The target is a DUF1080 domain-containing protein from Chloroflexota.

Target sequence: MLHHFKRTRTLFLGLVILLTACLGQNAPFQETFDDAGDWRVGAQEDADGQVVDGVYDLLVKADSVVIWTTAGREFGDATYQVEATQVEGPVNNGYGMLFRVDDERDNFYVFEVSGDGYVWIGRYRNGGEGEDGVEPLVGDWWFESDAVNQGLNATNVLRVEAEGSNMVFFVNDQEVGRVSDAAFAAGDIGLMVETLGEGGVRVQFDDFFVTPKTG

Starting binder: MDDNYFDVYEYGPEEKLEYARQLLADPDLSEEERDRIIREARKEDPDFEPDEDASPPRKRPEKFKRKGR

Folding the sequences together gives this model.
Amino acid sequence: MLHHFKRTRTLFLGLVILLTACLGQNAPFQETFDDAGDWRVGAQEDADGQVVDGVYDLLVKADSVVIWTTAGREFGDATYQVEATQVEGPVNNGYGMLFRVDDERDNFYVFEVSGDGYVWIGRYRNGGEGEDGVEPLVGDWWFESDAVNQGLNATNVLRVEAEGSNMVFFVNDQEVGRVSDAAFAAGDIGLMVETLGEGGVRVQFDDFFVTPKTG
Amino acid sequence: MDDNYFDVYEYGPEEKLEYARQLLADPDLSEEERDRIIREARKEDPDFEPDEDASPPRKRPEKFKRKGR
Repeated sequence: MLHHFKRTRTLFLGLVILLTACLGQNAPFQETFDDAGDWRVGAQEDADGQVVDGVYDLLVKADSVVIWTTAGREFGDATYQVEATQVEGPVNNGYGMLFRVDDERDNFYVFEVSGDGYVWIGRYRNGGEGEDGVEPLVGDWWFESDAVNQGLNATNVLRVEAEGSNMVFFVNDQEVGRVSDAAFAAGDIGLMVETLGEGGVRVQFDDFFVTPKTG
Repeated sequence: MDDNYFDVYEYGPEEKLEYARQLLADPDLSEEERDRIIREARKEDPDFEPDEDASPPRKRPEKFKRKGR
């Protein structure tokens, strides 16, 4: 009769691994812009970026461009929120957030407002190439919304509630659009400024929050 | 330092000219601003002319889809 005492080896390791993996995926993210992190900084021909006084300050000097920078993070289903204030330049230009960014392919969702009271919600696919390049997801293109605080030095709070293919968009706590789109499920966050015509547009971003959905 | 700190997407010629026509449809545009818009559009197309049959201006003009980089 064989007696083997005190052998308890295999079950612990498997359980610990599973618990560690699950806990790492649902942490909230708060960007308060106390340092630059992976956000682009420095002076370039087309734009100047800096972190100053707790904001990310982006001056887009070039005409007729879209300029963006990303946080270097990965998120899925979440609430995404940022504060944005245009402080210089023509108000008929766009600014806002990107989410579910694949920066290698330039695939992302766009949520932007303008200083003259418009909203654009859509996606870039394949870096804006081909038939699916740049597509609006709400309305035809730019649409007017009374939710937007207009003019210079008027802060707008942009919020997206994204779960699976469903996305709901808010400006200053007012719903401005909703869509179901399955193109992208996860990715980075970004900050963007768009000069539709004349450049010299300065926007300051603050308090980028990402609150993951519990899975 | 490297000039490529930011990701940049530039509008194509057709999108620039369409936007210029939409701006020029504004009846409250000053003559100085009108002349500036025409000069900039003619850098893209020397034969550019404003649309003489323009409808009353919208608060925000639509634009065509952006082309690739």

All structures and effects here are computed predictions, with nothing measured in a lab.

What does R60Q/R66Q do? The binder's loop residue R60 forms a salt bridge with target D116 and touches N92, Y118 and W142, while its R66 rests on target V134.

Prediction: The effect is neutral, so the starting binder remains the current lead. The pose shifts, bringing both glutamines near target W141. Neither arginine appears essential in this design.

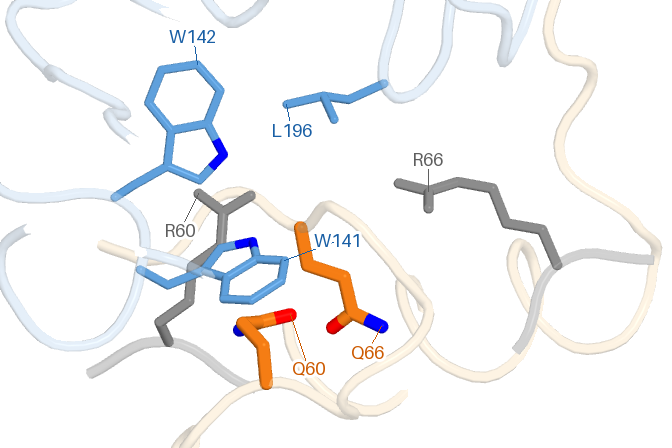
R60Q/R66Q near target W141 and W142, with old side chains gray (overlaid on the new pose), new ones orange and target residues blue. In every panel, a dashed line is a polar contact in that particular model; the text counts only contacts that most of the models share.

How does Y19K/E33Q/R69H fare? Y19, in the binder's first helix, hydrogen-bonds to target N92 and lies against L196 and G197. The other two lack steady contacts.

Prediction: The effect is negative, and the variant is dropped. It cannot be placed reliably, possibly because lysine covers target L196 less well than a ring.

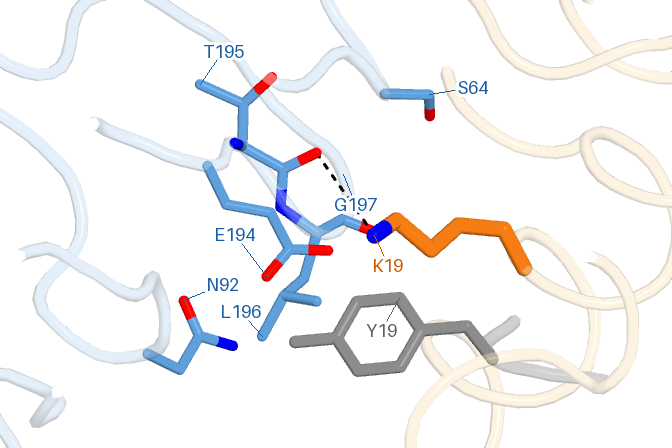
Y19K beside target N92, L196 and G197.

What about Y9S/R66Y? Y9, in the binder's first strand, pairs with the backbone of target V66 and touches W68 and Y124. R66, in its second strand, meets target V134.

Prediction: A negative effect leaves the current lead in place. No dependable pose emerges. Serine probably sacrifices hydrophobic packing, though the two changes cannot be separated.

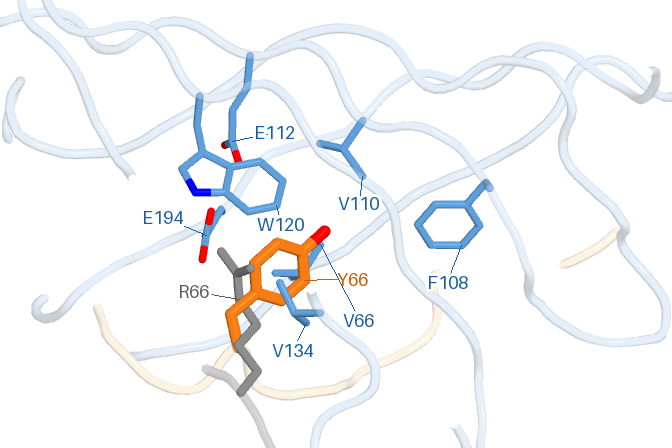
R66Y among target F108, W120 and V134.

What follows from Y5F/Y9F/R69I? Binder Y5 touches target R40 and Q44, Y9 lies on target V66, W68 and Y124, and R69 has no steady partner.

Prediction: The effect is neutral, and nothing is kept. In a shifted pose, F9 retains the backbone pairing and still meets target W68 and Y124, suggesting the hydroxyl is dispensable.

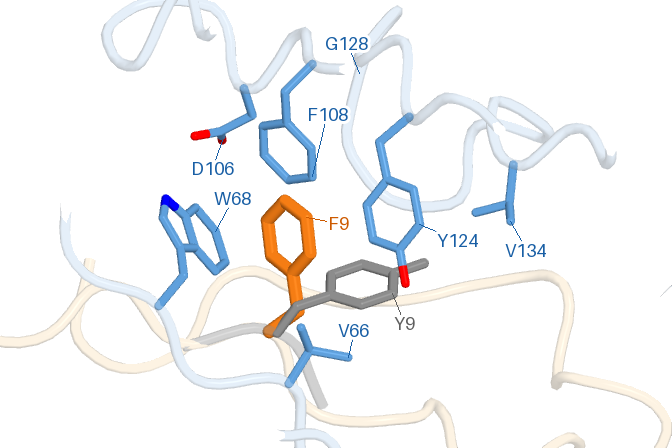
Y9F near target V66, W68 and Y124.

How does D7P/R60H compare? The binder's loop residue D7 hydrogen-bonds to target W68, close to acidic D103 and D106. Binder R60 bridges to target D116.

Prediction: The effect is positive, making this the current lead. The pose shifts, with P7 still against target W68 and H60 lacking steady contacts. Relief of charge repulsion is a plausible reason, although neither change is tested alone.

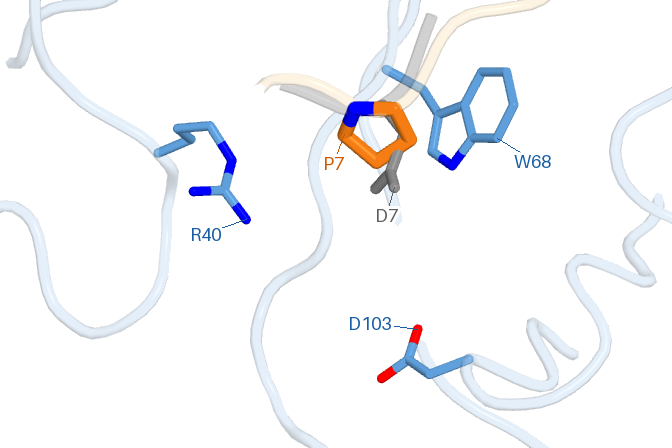
D7P beside target R40, W68 and D103.

What happens with Y11M/K59R/F64Y? The binder's strand residue Y11 pairs with target S64, touches L196 and hydrogen-bonds to E194. Binder K59 now lacks a partner, and F64 grazes target W141.

Prediction: The variant has a negative effect and is set aside. M11 keeps the pairing, Y64 takes over the bond to target E194, and R59 meets target W142. These gains may not repay the loss of Y11's ring in this setting.

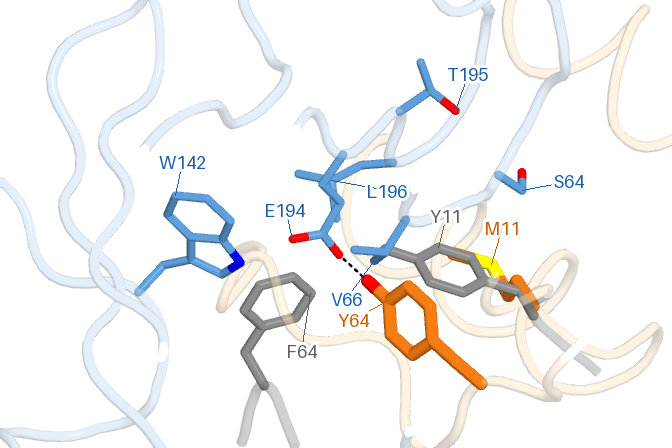
Y11M/F64Y near target S64, E194 and L196.

Where does D3W/Y11Q/K16Q/R69I land? Binder D3 bonds through its backbone to target R40, Y11 and K16 both touch target S64, and R69 now bridges to target D116.

Prediction: The effect is strongly negative, so the current lead stands. Without a reliable pose the cause is uncertain, but polar glutamine may poorly replace Y11 against target L196.

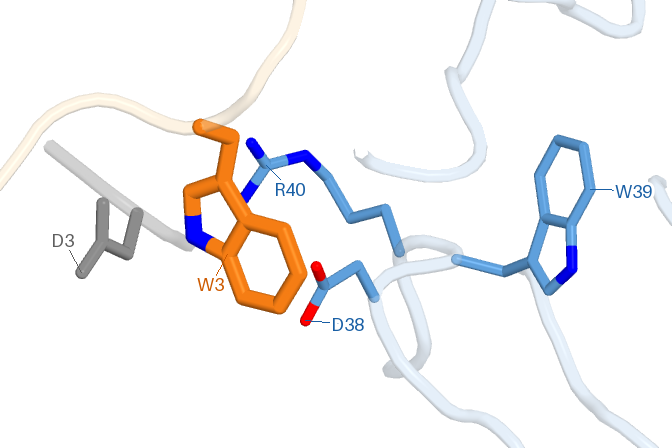
D3W overlaid on the earlier pose, near target W39 and R40.

What comes of Y9L/E40K/K59R? Binder Y9 contacts target V66, Y124 and G128. E40, in the binder's second helix, sits near the like-charged target D63, while K59 has no steady contact.

Prediction: A positive effect carries all three changes forward. L9 preserves the strand pairing, K40 forms a salt bridge with target D63, and R59 brushes target N92 and D116. Turning repulsion into attraction probably contributes.

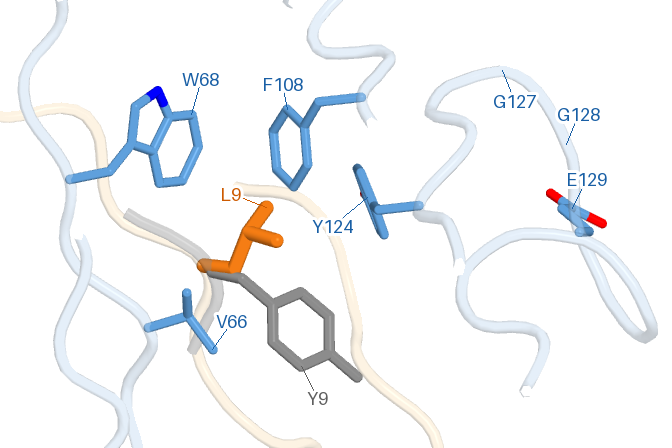
Y9L among target V66, W68 and Y124.

How does Y5L/E10G/E62Q turn out? Binder Y5 makes a backbone hydrogen bond to target R40, E10 leans on target V65, and E62 skims target W141.

Prediction: The effect is strongly negative, and the changes are discarded. No clear pose is found. Glycine may loosen the binder's first strand, since it adds flexibility and offers target V65 no side chain.

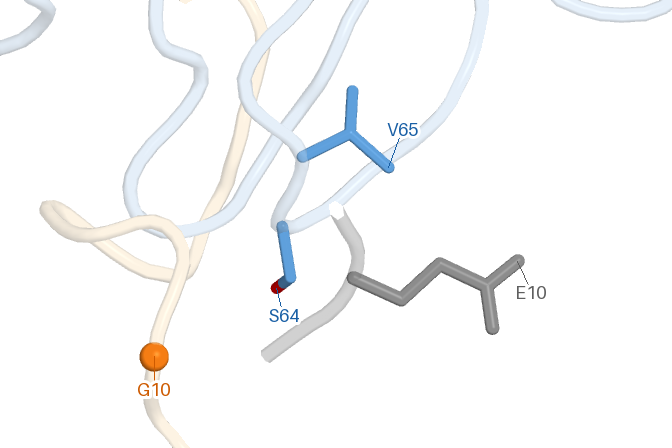
E10G overlaid on the earlier pose, beside target S64 and V65.

What does Y5E/Y11M/F64Y bring? Binder Y5 bonds to target R40 and Y11 to target S64 and E194, while F64 has no steady partner.

Prediction: A large positive effect makes this the current lead. E5 makes only light contact, and M11 touches target S64 and L196. Y64 settles among target V66, Y124, G128 and V134, hydrogen-bonding to Y124, G128 and E194. Y11M/F64Y was earlier part of a negative variant, so context matters. Perhaps the smaller L9 frees space for Y64, though E5 or K40 could also be involved.

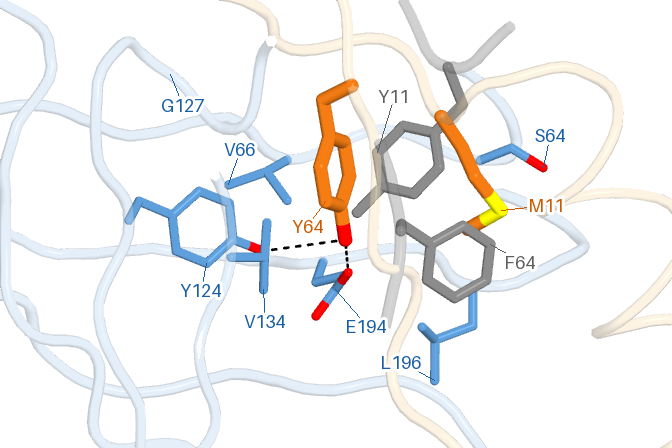
Y11M/F64Y near target V66, Y124, E194 and L196, with the old binder overlaid on the new pose.

What about N4V/F6M/Y19N/R59V? Binder N4 bonds to target R40 and Q44, and F6 nestles among target A47, D48, G49, L58 and I67. Binder Y19 covers target L196 and G197, and R59 touches target W141.

Prediction: The effect is strongly negative, and the current lead stays. M6 loses target residues 47 to 49, N19 loses target G197, and V59 has no steady contact. The two rings probably fill these surfaces better than their replacements.

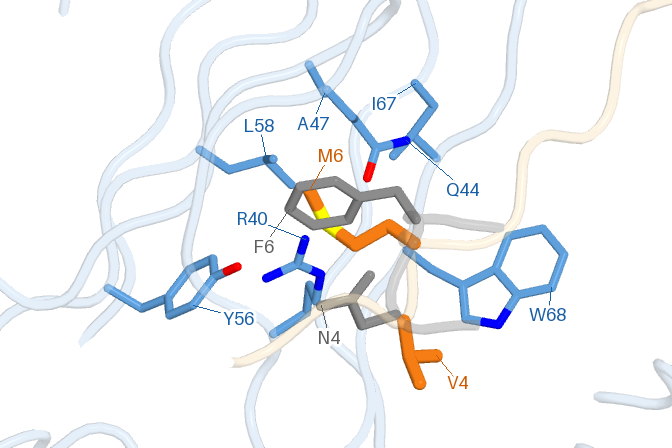
N4V/F6M near target R40, Q44, L58 and I67.

How does D3Q/R36I/K40R/R59L do? The binder's helical R36 and K40 form salt bridges with target E198 and D63, respectively. Its D3 grazes target R40, and R59 rests on target W141.

Prediction: With a large negative effect, this variant is dropped. Q3 and I36 lack steady contacts, and L59 only brushes target W142. Binder R40 bridges to both acids, however, so the contacts do not fully explain the decline.

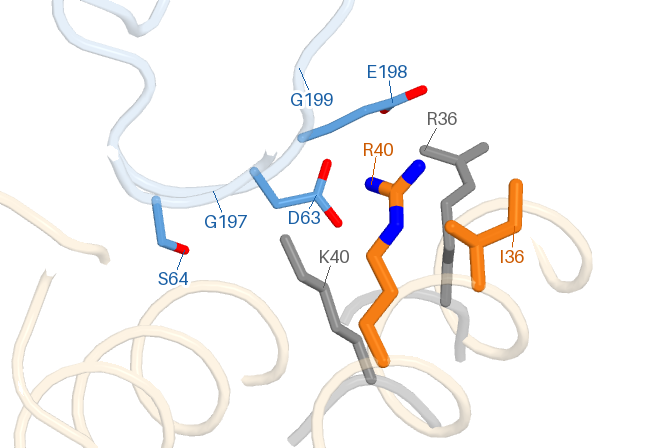
R36I/K40R near target D63 and E198.

What results from N4D/R21N/P57E/E62K? Binder N4 bonds to target R40 and Q44, R21 has no steady contact, P57 meets target W141, and E62 skims target G128, G130 and V134.

Prediction: The effect is positive, and all four changes enter the current lead. D4 and E57 keep the old contacts, K62 pairs with the backbone of target V134, and binder R58 gains a hydrogen bond to target N92. A better-anchored loop may account for the gain.

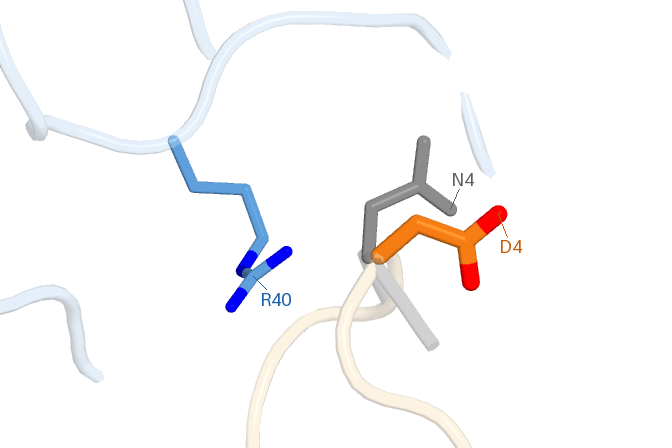
N4D beside target R40.

What does L9I/R58W/H60Y/Y64F do? Binder L9 lies on target V66, W68 and Y124, and R58 bridges to target D116. Binder H60 now hydrogen-bonds to target E112 and E194, and Y64 also bonds to that E194.

Prediction: The effect is strongly negative, so nothing carries forward. The pose shifts and all those bonds to acids vanish, as does K62's backbone pairing. This acidic patch seems to need well-placed hydrogen-bond donors more than aromatic bulk.

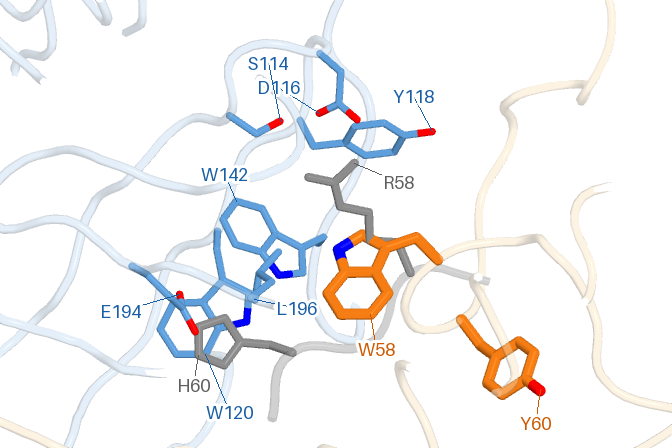
R58W/H60Y among target D116, W120, W142 and E194.

How does R36K/D53N compare? Binder R36 bridges to target E198, while its loop residue D53 has no steady partner.

Prediction: The effect is neutral, leaving the current lead unchanged. K36 keeps the salt bridge, suggesting that either positive side chain serves.

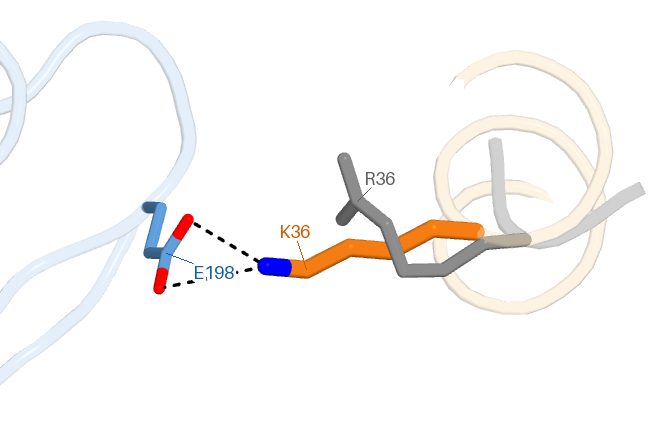
R36K beside target E198.

The best design is the lead reached with N4D/R21N/P57E/E62K, and its predicted effect relative to the start is strongly positive. Altogether it carries N4D/Y5E/D7P/Y9L/Y11M/R21N/E40K/P57E/K59R/R60H/E62K/F64Y.

Final binder: MDDDEFPVLEMGPEEKLEYANQLLADPDLSEEERDRIIRKARKEDPDFEPDEDASPERRHPKKYKRKGR

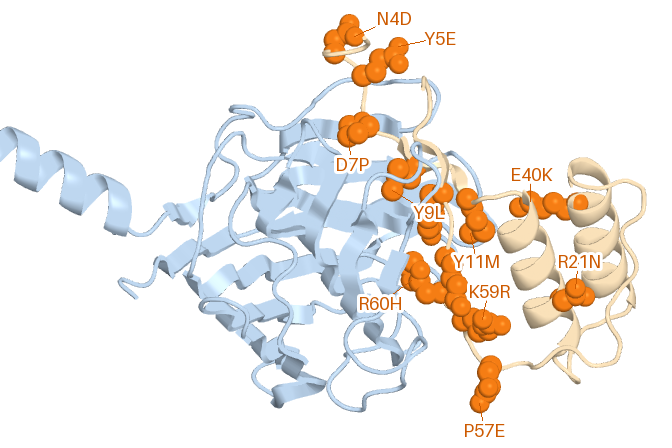
The final complex, with the target pale blue, the binder pale orange and side chains that differ from the start as orange spheres.

The predictions favor a binder strand paired with target S64 and V66, carrying hydrophobic L9 and M11 and preceded by uncharged P7. They favor aromatic rings at binder position 6, against target L58 and I67, and at 19, over target L196 and G197.

The target's acids are best met by positive side chains at binder positions 36, 40 and 58, facing target E198, D63 and D116, respectively. Binder H60 and Y64 combine packing with hydrogen bonds to target E194.

Because changes came in groups, single-position lessons remain inferences. Still, the predictions argue against acids facing the target's acids, glycine or a small polar residue in the pairing strand, loss of the rings at 6 and 19, and trading the polar contacts at 58, 60 and 64 for aromatic bulk.